Researcher: What surface of the bacterial toxin RelE does this 63-residue minibinder cover?

Target: MSSAPTDPYELRITPEGLRHLNRLPAKIRYAALATLHGPIRENPHRLGKALVGELAGLFSARRGDYRIIYSIDDTAKIVIVHRIQHRASVYRRR

Starting binder: HMTKPEKIKALFDGFVGTLQRNFREVIRSKRAAKSKEPPLLVFSSRDLSAFMRAIQAVQAEPQ

Backbone model:
Amino acid sequence: MSSAPTDPYELRITPEGLRHLNRLPAKIRYAALATLHGPIRENPHRLGKALVGELAGLFSARRGDYRIIYSIDDTAKIVIVHRIQHRASVYRRR
Amino acid sequence: HMTKPEKIKALFDGFVGTLQRNFREVIRSKRAAKSKEPPLLVFSSRDLSAFMRAIQAVQAEPQ
């Protein structure tokens, strides 16, 4: 395995991911973008956990009140952001 | 006259608007090339870094 030291991944986002990003509260949006720009770009395998089942092939990076769902193309050095979910909205009516 | 939260929201709105505009251009380009690949937006590393610095500068303002 050959990995270029310090070469960060290129970030891409799906239309669904962009809609999620745009709907987050501003503080959470900044935190999500900071996570993407830093640790996910630098080492997407370190931060995220691989998902299973219908989401096999995707990763989840959890950061407090939100998580980022993404896939990794190691050959192209691309991370594709699919969803950004704010956990508080899931439990709001329980 | 703008508060820090208002400045931060404006920066976010501008950044997201830029991404959405670029997305429409990608769709237009793929349609012209008759591409079947799904459209994806690229986060320009330079643009994202510049945006993050702008947010940090607003957060650091005396208030």

Modeller: It covers an exposed strand and the neighboring helices, using two helices and the loop between them. All structures and changes in binding here come from computation, not experiment. Each variant is made from the best design so far, the incumbent, and compared with it.

Researcher: What does F15D do in the binder's first helix?

Modeller: It is predicted to bind worse. Phe15 rests against target Leu33, whereas the aspartate variant has no reliable placement. A short, charged side chain is probably a poor partner for that nonpolar surface.

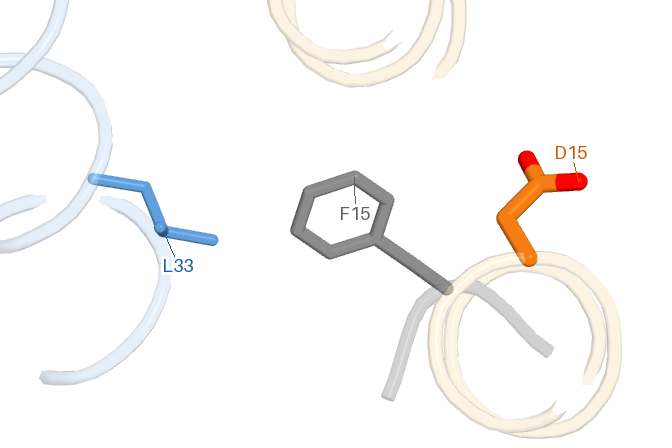
F15D laid onto the earlier pose near target Leu33, with the old side chain gray, the new one orange and target residues blue. In every panel, a dashed line is a polar contact in that particular model; the text counts only contacts that most of the models share.

Researcher: And L41A, in the binder's loop?

Modeller: Predicted binding is about the same, so Leu41 stays. Alanine gives up the packing against target Ile13 but keeps the backbone hydrogen bond to it, while other contacts shift. That bond needs no particular side chain, which may explain the tolerance.

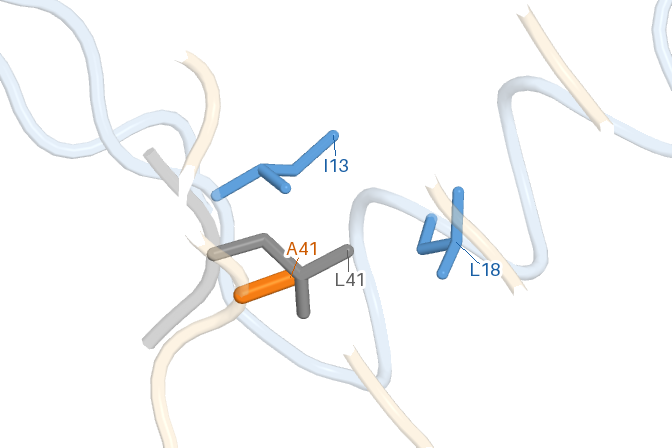
L41A with target Ile13 and Leu18.

Researcher: How about F43H, further along the loop?

Modeller: The calculation disfavors it. Phe43 makes a backbone hydrogen bond with target Leu11 and nestles against Leu11, Ile13 and Leu33. With histidine, the binder's position becomes uncertain. Its ring is more polar and probably suits this hydrophobic patch less well.

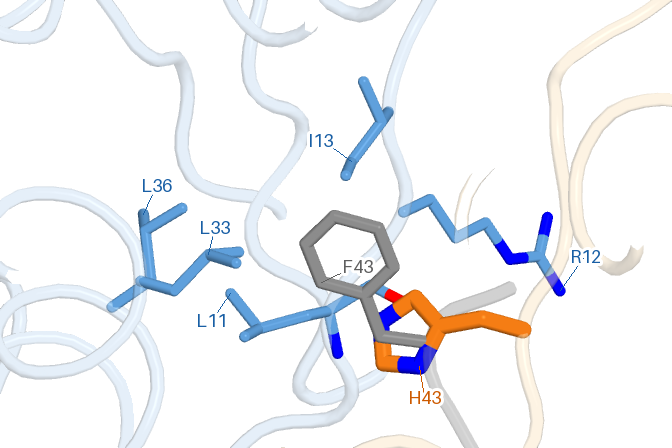
F43H with target Leu11, Arg12, Ile13, Leu33 and Leu36.

Researcher: What happens with D13P in the first helix?

Modeller: It brings a predicted loss. Binder Asp13 has no consistent contact with the target, so lost contacts don't explain why the model can no longer settle on a pose. Proline lacks a backbone amide hydrogen and may disrupt the helix.

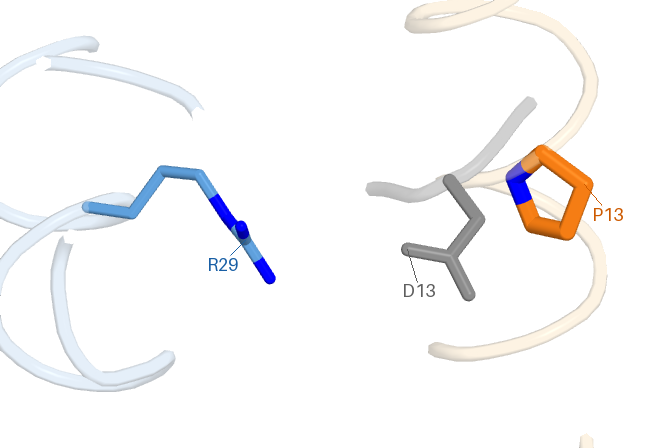
D13P with target Arg29.

Researcher: And L40D in the loop?

Modeller: The prediction is essentially unchanged, and Leu40 stays. Leucine lies against target Arg12, Thr14 and Ile80. Aspartate keeps only Arg12 but forms a salt bridge with it, which may offset the lost packing. Binder Gln56 also loses its hydrogen bond to target Tyr30.

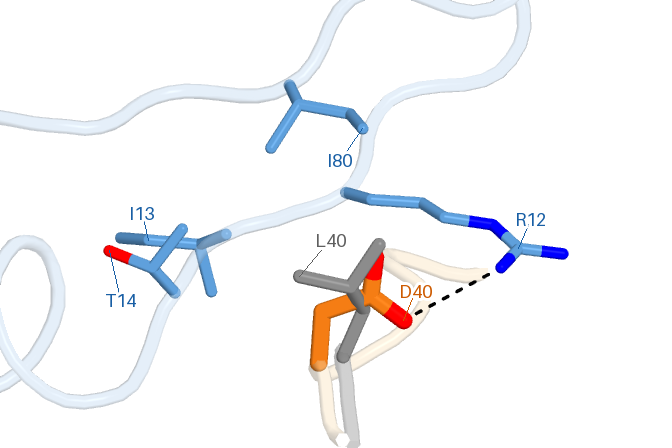
L40D with target Arg12, Ile13, Thr14 and Ile80.

Researcher: What about S49K, in the binder's second helix?

Modeller: It is neutral in the calculation and is not kept. Ser49 hydrogen-bonds to target His37, while lysine only grazes it. That bond apparently contributes little, perhaps because water can replace it.

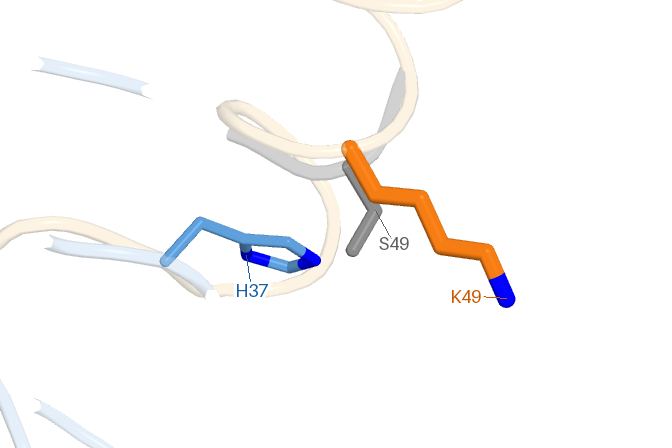
S49K with target His37.

Researcher: How does V42I fare in the loop?

Modeller: It is predicted to bind about equally well, so Val42 remains. Valine touches target Glu10 and Arg12, and isoleucine only Arg12. Both are branched near the backbone and suit an extended chain, which may make them interchangeable here.

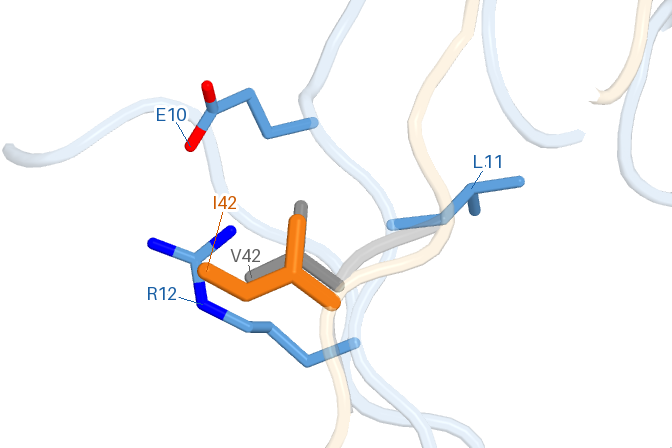
V42I with target Glu10, Leu11 and Arg12.

Researcher: What does F12R do in the first helix?

Modeller: It is disfavored by the calculation. Phe12 sits among target Ala26, Arg29, Tyr30 and Leu33, and the arginine variant yields no trustworthy complex. A positive charge is probably unwelcome on a largely nonpolar patch beside the target's own arginine.

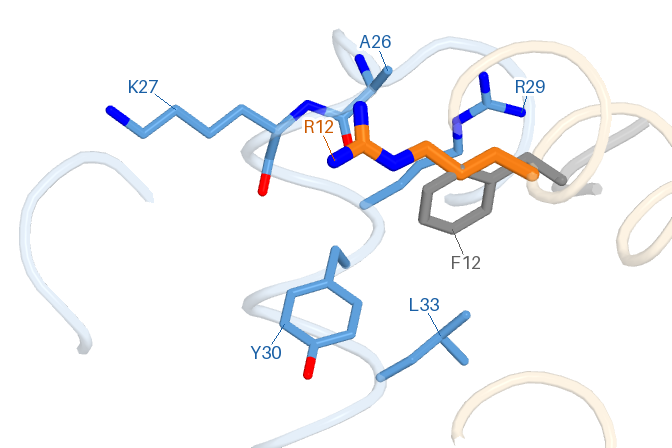
F12R laid onto the earlier pose, with target Ala26, Lys27, Arg29, Tyr30 and Leu33.

Researcher: And F12L at the same position?

Modeller: That is a predicted gain, and it becomes the incumbent. Leucine keeps contact with target Ala26 and Tyr30, though not Arg29 or Leu33. Elsewhere, binder Asp13 gains a salt bridge with target Arg29, binder Phe23 reaches target Leu18, and binder Gln56 loses its hydrogen bond to target Tyr30. A smaller side chain that is still nonpolar may let the helix seat more comfortably.

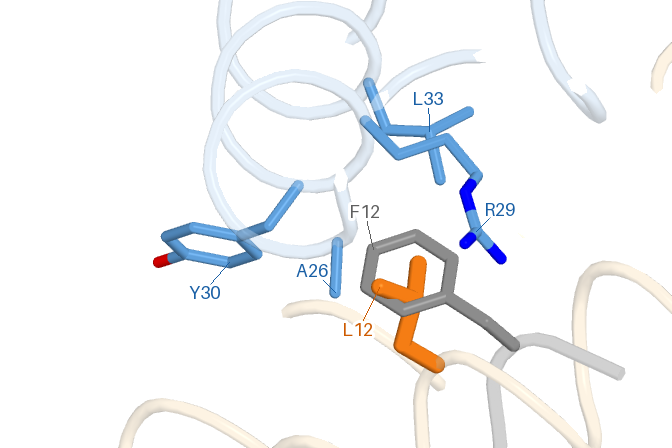
F12L with target Ala26, Arg29, Tyr30 and Leu33.

Researcher: With Leu12 in the binder, what does L48Q do in the second helix?

Modeller: The variant is predicted to bind worse. In the incumbent, Leu48 leans on target His37, but with glutamine no dependable pose emerges. An amide may be costly to shield from water where leucine simply packs.

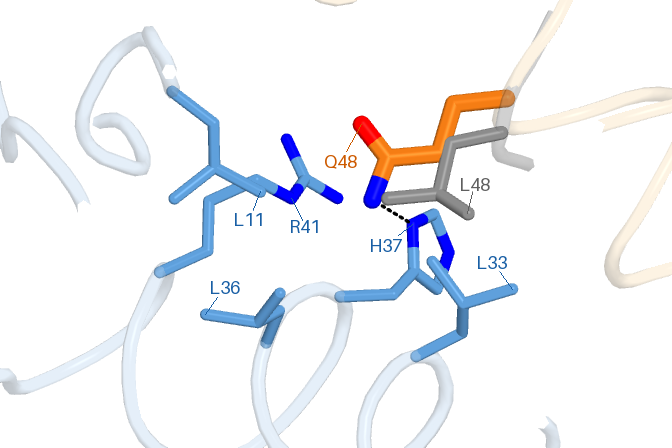
L48Q with target Leu11, Leu33, Leu36, His37 and Arg41.

Researcher: How about L19Y in the first helix?

Modeller: The result is a predicted loss. Leu19 meets target Leu18, and tyrosine leaves the binding arrangement unresolved. Its larger ring and polar hydroxyl may not fit this leucine-to-leucine contact.

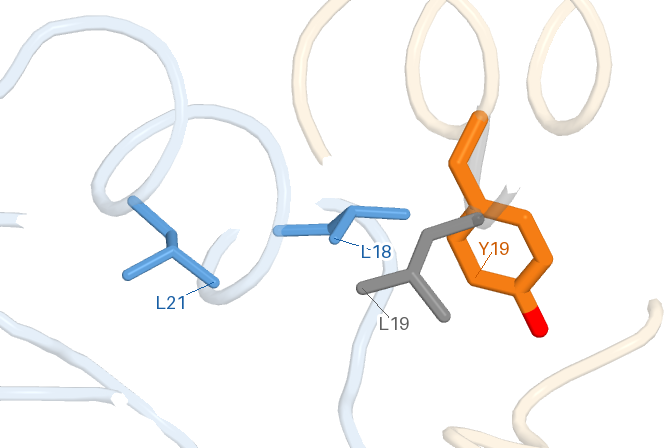
L19Y with target Leu18 and Leu21.

Researcher: And V16W, one helical turn earlier?

Modeller: The calculation disfavors this substitution. Val16 fits against target Asn22 and Arg29, while the tryptophan variant cannot be placed with confidence. Crowding is a plausible cause, since tryptophan needs far more room.

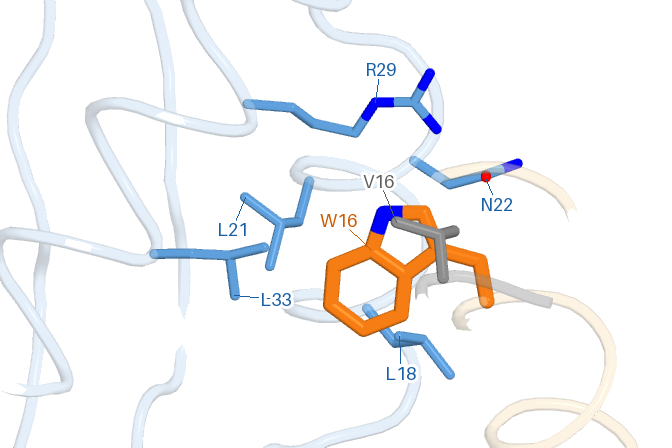
V16W with target Leu18, Leu21, Asn22, Arg29 and Leu33.

Researcher: What happens with F51R in the second helix?

Modeller: It is predicted to bind worse. Phe51 covers target Tyr30 and Leu33, and arginine leaves the pose in doubt. As with F15D, a charge near target Leu33 seems a poor replacement for a nonpolar ring.

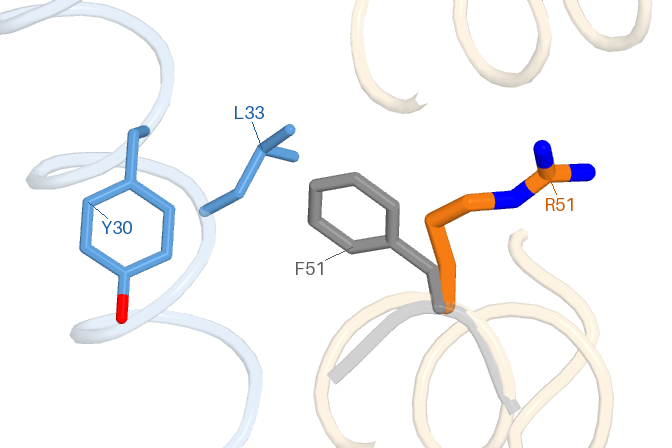
F51R with target Tyr30 and Leu33.

Researcher: And S45A, earlier in that helix?

Modeller: There is no clear predicted change, so Ser45 stays. In this comparison both serine and alanine merely brush target Arg41, suggesting that the hydroxyl adds little. Binder Val42 picks up contact with target Glu10, without evident benefit.

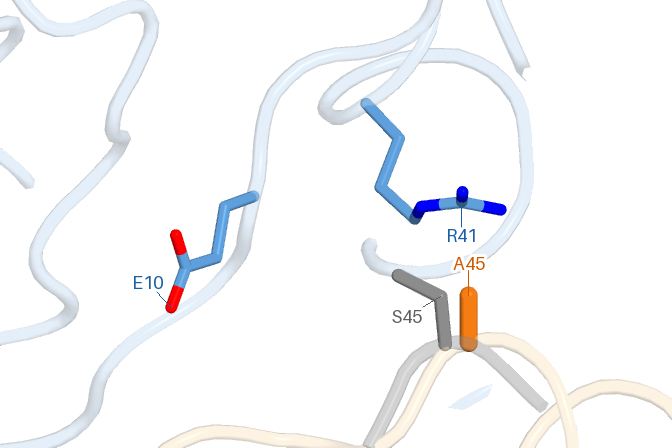
S45A with target Glu10 and Arg41.

Researcher: What does F23M do in the first helix?

Modeller: It gives a large predicted gain, making F12L/F23M the incumbent. Phenylalanine touches target Pro15 and Leu18. Methionine keeps those and extends to target Ile13 and Thr14. Binder Pro39, Val42 and Met52 also gain contact with target Pro15, Glu10 and Leu33, respectively. The flexible nonpolar chain probably follows the junction of the target's strand and helix more closely than a rigid ring can.

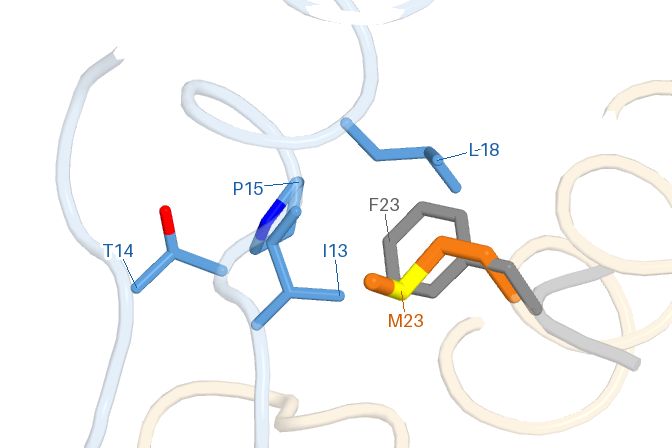
F23M with target Ile13, Thr14, Pro15 and Leu18.

Researcher: How does the loop substitution F43H fare on this incumbent?

Modeller: It produces a large predicted loss. Histidine retains the backbone hydrogen bond with target Leu11 but loses phenylalanine's packing against Leu11 and Ile13. Binder Val42 and Met52 also lose their contacts with target Glu10 and Leu33. The backbone bond alone appears insufficient at this position.

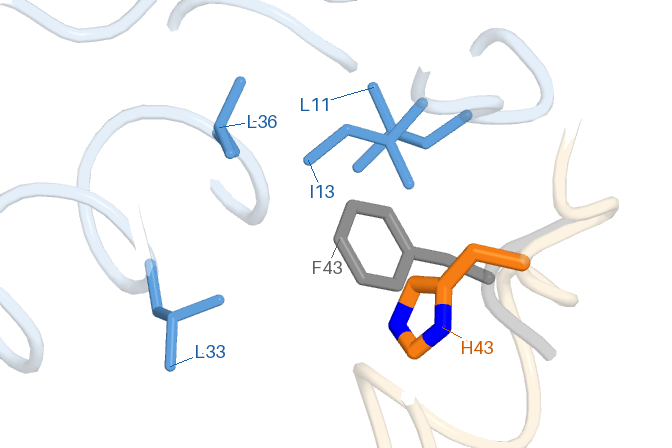
F43H with target Leu11, Ile13, Leu33 and Leu36.

Researcher: And F43I?

Modeller: It is favored by the calculation and carried forward. Isoleucine keeps the backbone bond to target Leu11 and the packing against target Ile13, though its side chain no longer rests on Leu11. Taken with both histidine variants, this suggests that nonpolar character matters more than a ring. The contacts don't explain why isoleucine outranks phenylalanine.

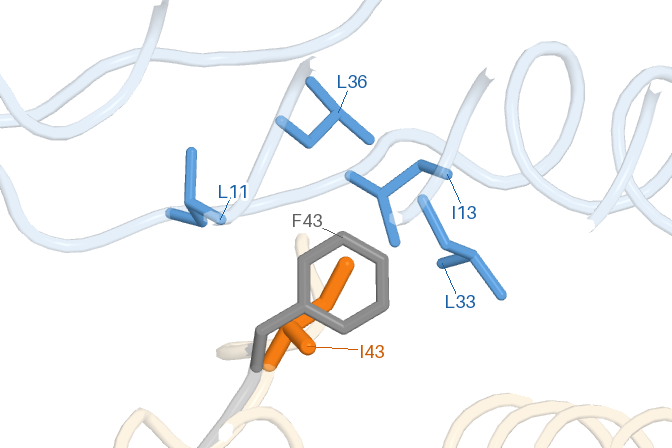
F43I with target Leu11, Ile13, Leu33 and Leu36.

Researcher: Which design ranks highest overall?

Modeller: F12L/F23M/F43I, which is predicted to bind far better than the start and has a confidently modelled interface.

Its sequence: HMTKPEKIKALLDGFVGTLQRNMREVIRSKRAAKSKEPPLLVISSRDLSAFMRAIQAVQAEPQ

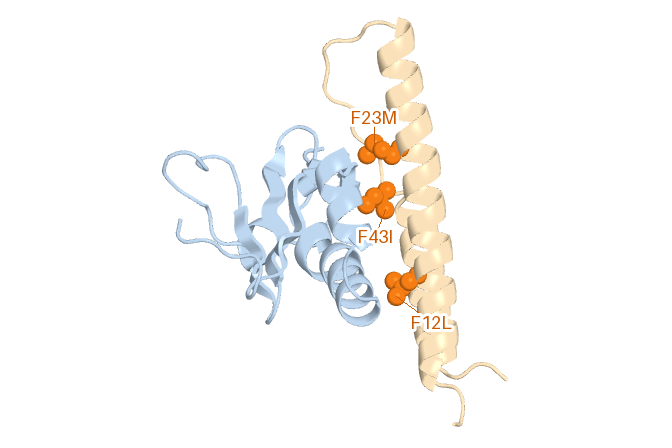
The whole final complex, with the target pale blue, the binder pale orange and the F12L/F23M/F43I side chains as orange spheres.

Researcher: What does this target want from a binder?

Modeller: The predictions favor well-fitted nonpolar side chains around a loop that hydrogen-bonds to the target's strand. In that loop, the backbones of binder residues 41 and 43 pair with target Ile13 and Leu11. Position 43 also calls for a hydrophobic side chain, with isoleucine the best of those tried.

In the binder's first helix, the predictions favor Leu12 against target Ala26 and Tyr30, and especially flexible Met23 around target Pro15. Binder Asp13 forms a salt bridge with target Arg29, though no variant isolates its contribution. The predictions also favor retaining binder Phe15 and Phe51 over target Leu33, compact Val16 beside target Asn22, Leu19 against target Leu18, and Leu48 against target His37.

Binder positions 40, 41, 42, 45 and 49 each tolerate the one substitution tried, with no predicted gain. What the calculation disfavors is charge at binder positions 12, 15 and 51, polar replacements at 43 and 48, bulky rings at 16 and 19, and proline at 13 within the helix.